Target, a bacterial xylose isomerase: MQYSLCIGAYPGQDALYHLRKIKEHGFGGLELYAWWQLGDLSAFAREQEKIGAGIIATCTKEFNLVDPAKREDYLAGLRETIEACRVLGTRSIITQTGAVREGVPREEQRDAMVETLKRSAQLLEGTDLVLEVEPLNGLVDHPGHFLQASGESAEVIDRVGSDRVKLVFDVYHQQITEGNVIRNAVQYAPQINHYHIADNPGRKQPGTGELNYINILRAIRDTGFNGYVGLECGYTTDTDEALLRFKEEIASKV

Starting binder, a 64-residue miniprotein: SEVRADYEHLEQYPDPFQLRAMLQMQVATLKRKLDEDPDDAKIRQQYQDAQEVYAEFKRKYLGE

Modelled complex:
């Protein structure tokens, strides 16, 4: 498995600066939500080739999976995102679910999500892309977000029934939501295609909080996971120093 | 503007951590593009809008 960095690791710096730092440190690539902010994607892809590092994950343009009235907009945005990924050489597309719709039975919203994700899987046929649904914590960061718990998330993925639609397991979010992060990461490994890491409390780099990241990353490795583990965190020191310490004190022991 | 519409779209599902990163990146990206083509009025307006949106974000979410 490889490690990726998320945009914002170097505050006030653009995506190309991040790619140069990724190459310098030997990270696997950059994660960046708003691909539409990059401008001319063909020109950006040429800069990726010059640097020797690229965007390995981006996000859908629309976020709402729980409202059938939003489905066509979601699928249109996904079509645009698929084309952006083709130009950039990106293979992971991360998606959120949207907020709980008040007054609508939860099962109805879950069914709408499964239907939109099944149609998303059809758009991904013939590509090397994976759409990755990310459960988020509603206690601290995303009040009212629909999909939060690992078990419900895995059930959704199983109902969609496509190799093209999987989960992001964000250790930070799942620690806040339900704990048991090693048990859940192992149990739901068949449905997971991407990991995000940050420490808790504070959402800073691994080693600054209560999570035992050496043990967590060993458990993830031992599932046979061969994808990306993205550092989606802030940094308590100079970023270059923090990344060197992450590699020396955590990653080297996995 | 396109920049403001994008901010309002993203604000529908706010995560201040992610939103901060995207707004900072957008400012930096538009600054670089403007330095490369200083006579492009559209890029100049987009850069000004991005700075205004980021200032608004800081006041609303960071207490600045």
């Amino acid at each position: 498995m490889q490690y990726s960095l998320c945009i914002g690791a170097y505050p006030g710096q653009d995506a190309l600066y991040h790619l140069r730092k990724i190459k310098e440190h030997g990270f696997g690539g950059l994660e960046l939500y708003a691909w539409w902010q990059l401008g001319d994607l063909s020109a950006f892809a040429r800069e990726q080739e010059k640097i020797g590092a690229g965007i390995i994950a981006t996000c859908t343009k629309e976020f709402n999976l729980v409202d059938p009235a939003k489905r066509e907009d979601y699928l249109a945005g996904l079509r645009e995102t698929i084309e952006a990924c083709r130009v950039l050489g990106t293979r992971s597309i991360i998606t959120q679910t949207g907020a709980v719709r008040e007054g609508v039975p939860r099962e109805e919203q879950r069914d709408a999500m499964v239907e939109t994700l099944k149609r998303s899987a059809q758009l991904l046929e013939g590509t090397d892309l994976v759409l990755e649904v990310e459960p988020l914590n509603g206690l601290v960061d995303h009040p009212g977000h629909f999909l939060q718990a690992s078990g419900e998330s895995a059930e959704v993925i199983d109902r969609v029934g496509s190799d093209r639609v999987k989960l992001v397991f964000d250790v930070y979010h799942q620690q806040i939501t339900e704990g048991n992060v090693i048990r859940n990461a192992v149990q739901y490994a068949p449905q997971i295609n991407h990991y995000h890491i940050a420490d808790n409390p504070g959402r800073k780099q691994p080693g600054t909080g209560e999570l035992n990241y050496i043990n967590i990353l060993r458990a993830i490795r031992d599932t046979g996971f061969n994808g990306y583990v993205g550092l989606e965190c802030g940094y308590t020191t100079d970023t270059d120093e923090a990344l060197l310490r992450f590699k020396e004190e955590i990653a080297s022991k996995v | 503007s396109e920049v403001r519409a994008d901010y309002e779209h993203l604000e529908q599902y706010p995560d201040p951590f992610q939103l901060r990163a995207m707004l900072q990146m957008q400012v930096a990206t538009l600054k670089r593009k403007l330095d490369e083509d200083p006579d492009d009025a559209k890029i100049r307006q987009q850069y000004q809008d991005a700075q205004e949106v980021y200032a608004e974000f800081k006041r609303k979410y960071l207490g600045e």

The site is mostly loops, with helical residues at its edge. The binder's first helix lies by the target's Trp36 and Lys61 to Phe63, and the following loop reaches toward the target's Asn64 and His142. Its second helix runs from the target's Arg203 and Glu232, past Tyr33, Ile7 and Gln37, to Asp14. All structures and binding outcomes here are computed predictions, not laboratory measurements.

## Met22Pro

The binder's Met22, in the second helix, rests against the target's Tyr33 and Ala34. With proline there, predicted binding is far weaker. The model finds no reliable placement for the binder, probably because proline lacks a backbone amide hydrogen and disrupts the helix.

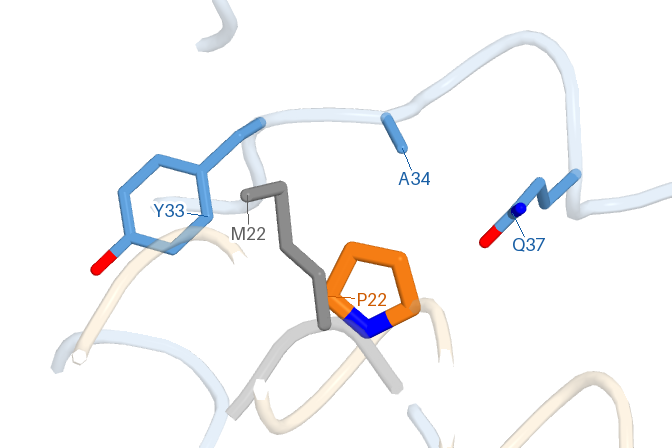
Met22Pro beside Tyr33, Ala34 and Gln37, with the old side chain gray, the new one orange and target residues blue. Only one of the repeated predictions is pictured each time, with dashes for its possible hydrogen bonds; only those that persist from model to model count as bonds in the text.

## His9Trp and Gln18His

His9, in the first helix, hydrogen-bonds to the backbone of the target's Lys61, and Gln18, in the second, to its Glu232. Replacing both gives a predicted loss. His18 keeps its bond and adds contact with the target's Tyr33, but Trp9 merely leans on Glu62. The binder's Pro14 gains the target's His142, while Leu10 leaves Phe63 and Tyr13 loses its bond to Asn64. Tryptophan's bulk may unsettle this end, though the two mutations cannot be separated.

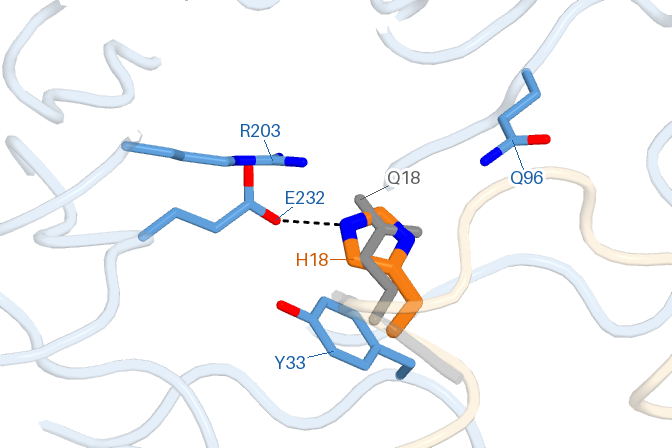
Gln18His with the target's Tyr33, Gln96, Arg203 and Glu232.

## Gln26Glu

Gln26, in the second helix, lies against the target's Gln37. The glutamate variant is a poorer predicted binder. Glu26 only grazes Gln37, suggesting that a neutral amide suits this spot better than a carboxylate, which is costlier to strip of water.

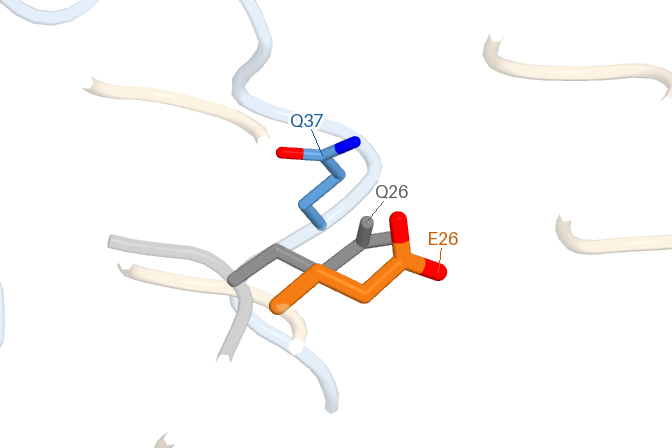
Gln26Glu beside the target's Gln37.

## Ala28Arg

Ala28, further along that helix, sits against the target's Gln13 and Asp14. With arginine, the design is much less likely to bind, by the model. No dependable pose emerges. Despite the nearby negative charge, there seems to be too little room for a long side chain.

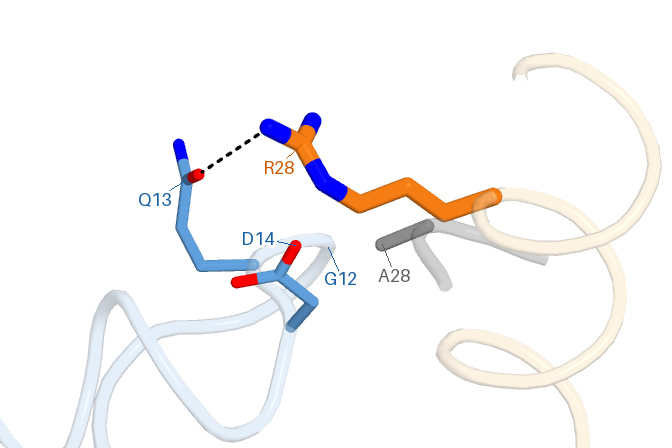
Ala28Arg with the target's Gly12, Gln13 and Asp14.

## Met22Val

Valine replaces Met22, the neighbor of the target's Tyr33 and Ala34. This is a predicted gain, and the variant becomes the running best. Val22 keeps both partners, and the binder's Ala21 now meets Tyr33 too. A compact hydrophobic side chain may let the helix settle closer to the ring.

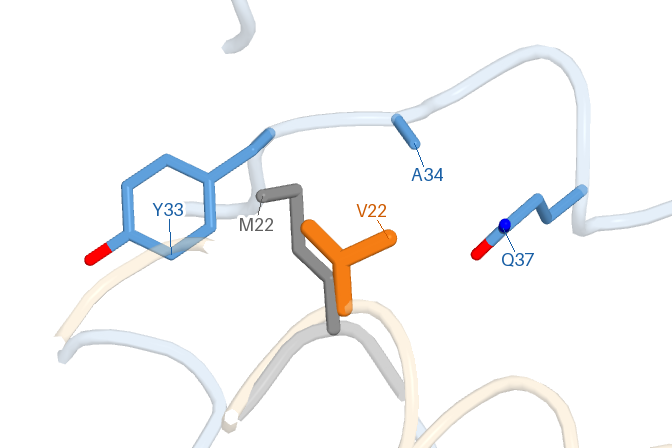
Met22Val with the target's Tyr33, Ala34 and Gln37.

## Ala5Glu and Met25Gln

Ala5, in the first helix, has no lasting target contact, whereas Met25, in the second, now lies among the target's Ile7, Gln37 and Leu38. Predicted binding is weaker with the two mutations. Glu5 also stays clear of the target, while Gln25 keeps Ile7 but trades its other partners for Leu32. A polar amide in hydrophobic surroundings is the likelier cause, though this pair cannot establish that.

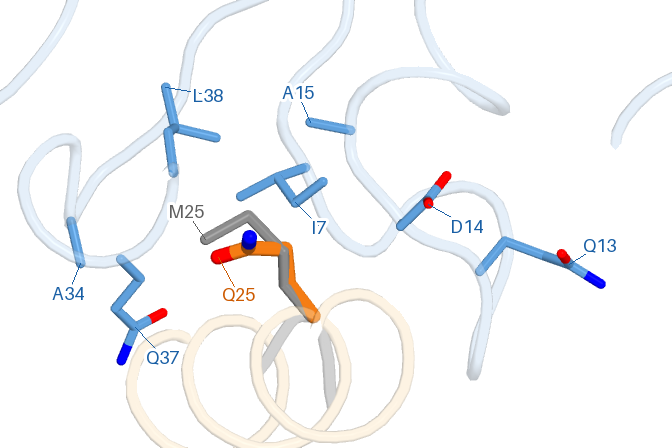
Met25Gln amid target residues including Ile7, Gln37 and Leu38.

## Val3Ile and Val22Ile

Val3, in the first helix, makes no steady contact, and Val22 touches the target's Tyr33 and Ala34. With isoleucine at both, the variant is a better predicted binder and takes over as the running best. Ile3 remains off the interface and Ile22 keeps the same partners. The binder's His9 gains a hydrogen bond to the target's Glu62, while Leu10 eases away from Trp36. The extra carbon at 22 may fill the space better, but neither mutation can be credited alone.

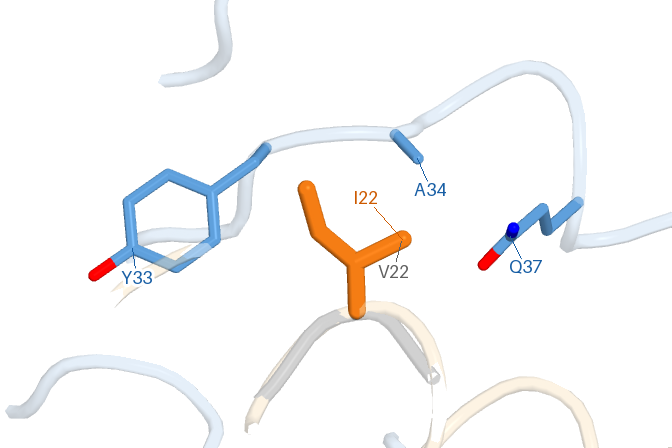
Val22Ile with the target's Tyr33, Ala34 and Gln37.

## Met25Arg

Met25, among the target's Ile7, Gln37 and Leu38, becomes arginine. The result is a large predicted loss. The binder no longer docks convincingly, as one might expect from forcing a bulky charge into a largely nonpolar patch.

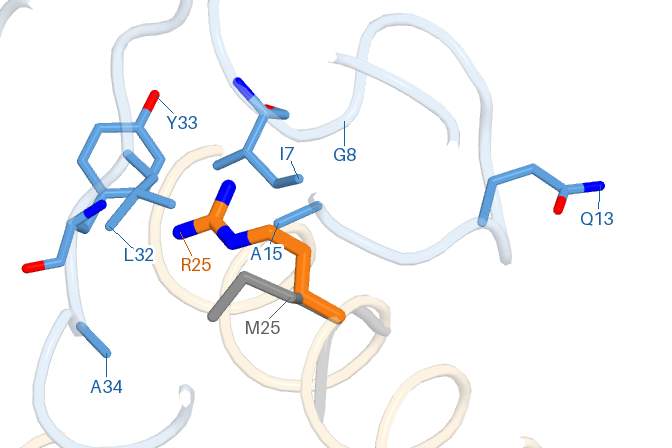
Met25Arg, laid onto the earlier design's pose, with target residues including Ile7, Leu32 and Tyr33.

## Asp15Asn and Ala28Glu

The binder's loop residue Asp15 touches and hydrogen-bonds to the target's His142, and Ala28 meets its Gln13 and Asp14. Mutating both makes predicted binding far weaker. The pose shifts: Asn15 bonds to Glu232 instead, and Glu28 just brushes Gly12. The binder's Leu10 and Tyr13 find new contacts, but His9, Ala21 and Gln24 lose their respective target partners Glu62, Tyr33 and Pro11. Crowding and repulsion between Glu28 and the target's Asp14 are plausible, although Asn15 may contribute.

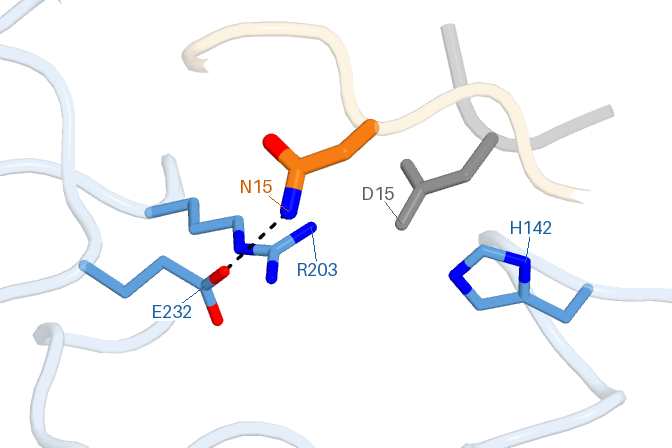
Asp15Asn with the target's His142, Arg203 and Glu232.

## Ile22Glu

Glutamate takes the place of Ile22 against the target's Tyr33 and Ala34. The variant is less likely to bind, by the model. Glu22 reaches both residues, but the binder's Ala21 loses Tyr33. This surface apparently prefers a compact hydrocarbon to a charge.

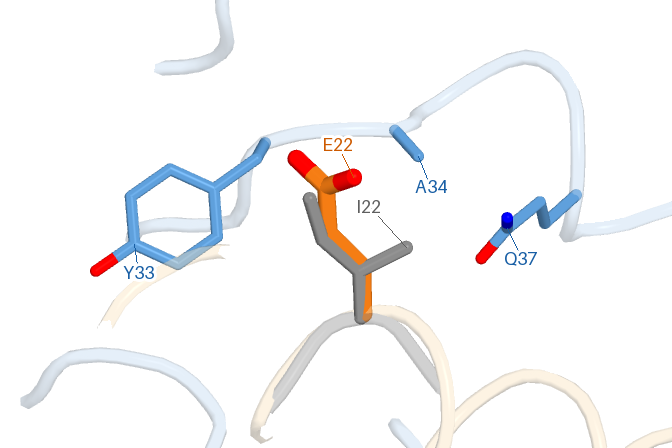
Ile22Glu with the target's Tyr33, Ala34 and Gln37.

## Asp6Val

Asp6, in the first helix, hydrogen-bonds to the target's Trp36. Valine here brings a large predicted loss. It makes no stable contact, and the second helix adjusts: the Ile22 backbone bonds to the target's Gln37, Gln26 loses that residue, and Met25 exchanges Leu38 for Leu32. The aspartate's bond, which a valine side chain cannot make, probably helps position the whole binder.

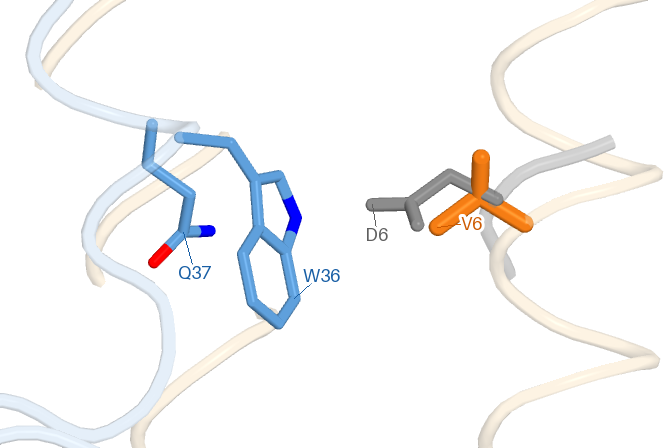
Asp6Val beside the target's Trp36 and Gln37.

## Arg32Tyr

The binder's Arg32, in the second helix, forms a salt bridge with the target's Asp14. With tyrosine, the design is a much poorer predicted binder. Tyr32 finds no steady partner, and Met25 loses the target's Leu38. The binder's Pro14 backbone gains a bond to His142, but its Asp15 comes close to the like-charged Glu232. The salt bridge appears to secure this end of the helix.

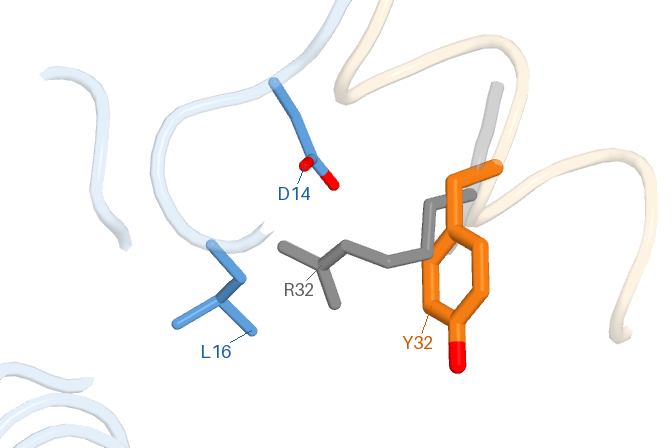
Arg32Tyr with the target's Asp14 and Leu16.

## Leu10Val and Asp15Ser

Leu10, in the first helix, by now only skims the target's Trp36, while Asp15 bonds to its His142. With both shortened, predicted binding is about the same, and the running best stands. Val10 still skims Trp36, Ser15 lightly touches the target's Asp141, His142 and Arg203, and the binder's His9 loses its bond to Glu62. Unless the mutations offset each other, these hydrogen bonds seem dispensable.

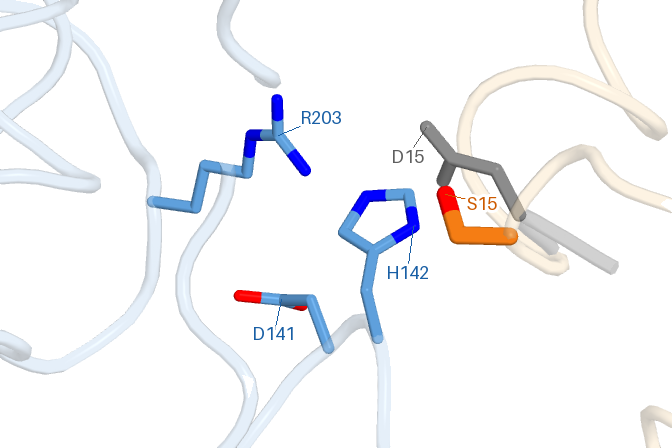
Asp15Ser with the target's Asp141, His142 and Arg203.

## Met25Gln

Met25, still among the target's Ile7, Gln37 and Leu38, now becomes glutamine without a second mutation. This is a predicted loss. Gln25 retains only Ile7, so the earlier paired result need not involve Ala5Glu. Taken with the arginine variant, this suggests that the patch needs a hydrophobic side chain.

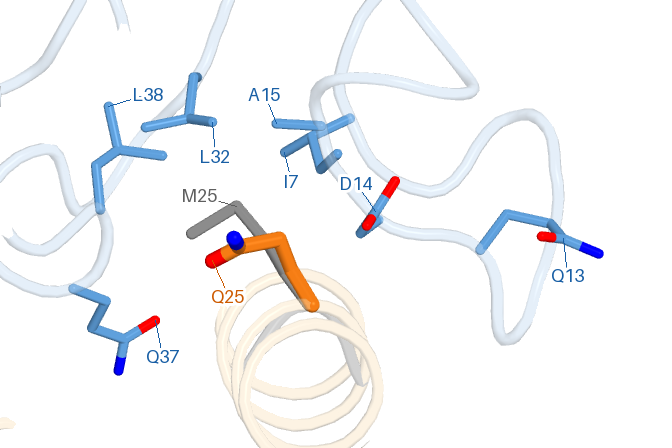
Met25Gln with target residues including Ile7, Leu32, Gln37 and Leu38.

## Lys33Phe

The binder's Lys33, in the second helix, makes glancing contact with the target's Leu38 and Gly39. With phenylalanine, predicted binding is stronger, and the mutation joins the running best. Phe33 lies against Gly39. Glycine leaves its backbone exposed, and a flat ring can probably cover that surface better than a flexible, charged lysine.

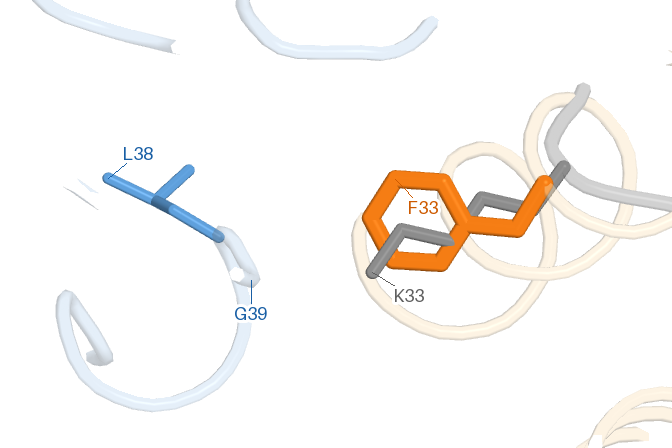
Lys33Phe beside the target's Leu38 and Gly39.

## Ala28Tyr

Tyrosine replaces Ala28 opposite the target's Gln13 and Asp14. The variant is far less likely to bind, by the model. Tyr28 meets Gly12 instead, and although Met25 gains the target's Leu32, the binder's Gln24 loses Pro11 and Gly12, including a hydrogen bond to the glycine backbone. Positive, negative and aromatic replacements have all accompanied large predicted losses here, which points to size as the problem.

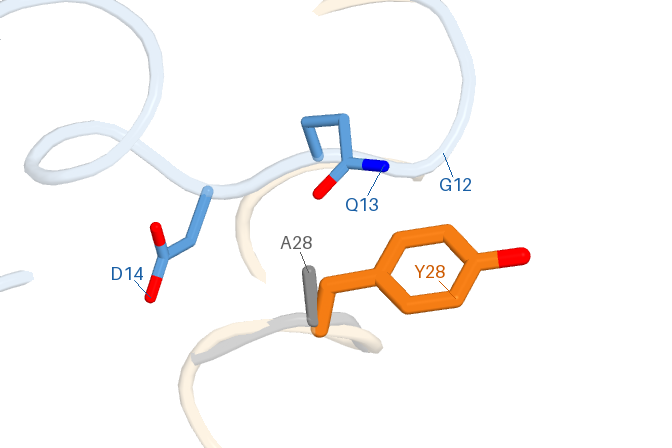
Ala28Tyr with the target's Gly12, Gln13 and Asp14.

## Tyr13Trp

The binder's loop residue Tyr13 contacts the target's Phe63 and Gly98 and hydrogen-bonds to Asn64. Tryptophan leaves predicted binding essentially unchanged and is not carried forward. Trp13 only brushes Phe63 and Gln96, and the contacts do not explain why this costs so little.

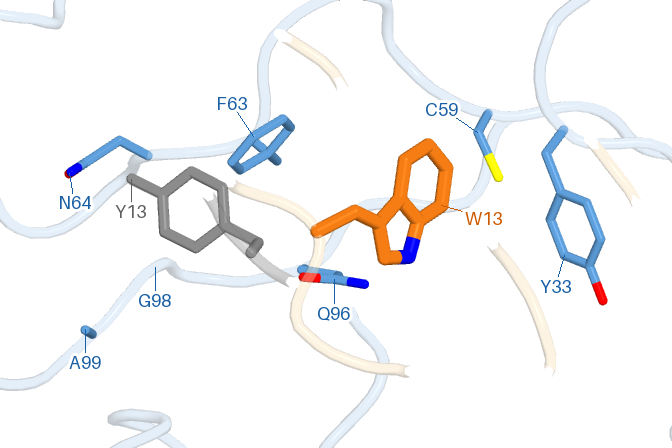
Tyr13Trp among target residues including Phe63, Asn64, Gln96 and Gly98.

## What the target wants

The best design overall carries Val3Ile, Met22Ile and Lys33Phe: SEIRADYEHLEQYPDPFQLRAILQMQVATLKRFLDEDPDDAKIRQQYQDAQEVYAEFKRKYLGE

It is a far better predicted binder than the starting design, and its interface is modelled with confidence.

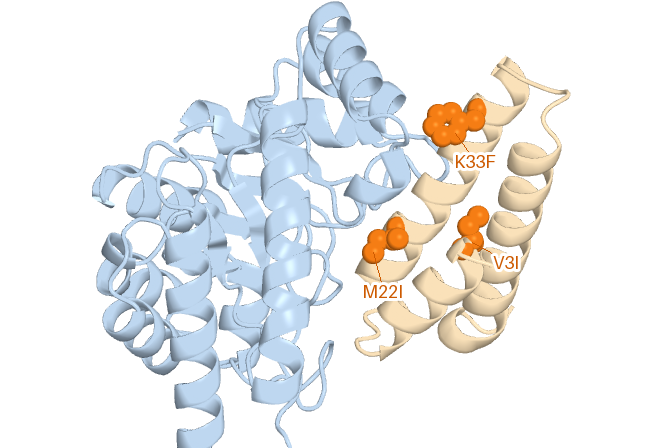
The final complex, with the target pale blue, the binder pale orange and side chains that differ from the start as orange spheres.

The predictions favor a close-fitting second helix with a compact, branched hydrophobic residue at 22 against the target's Tyr33 and Ala34, methionine at 25 by its Ile7 and Leu38, and alanine at 28. They also favor neutral glutamine at 26 beside the target's Gln37 and phenylalanine at 33 over its Gly39. Polar anchors flank this core, with the binder's Asp6 bonding to the target's Trp36 and its Arg32 pairing with Asp14.

Binder positions 10, 13 and 15 appear more tolerant, while Phe17, which sits against the target's Arg203, Glu232 and Cys233, is untested. The predictions argue against proline or glutamate at 22, polar or charged residues at 25, an acid at 26, bulk at 28, and the removal of either polar anchor.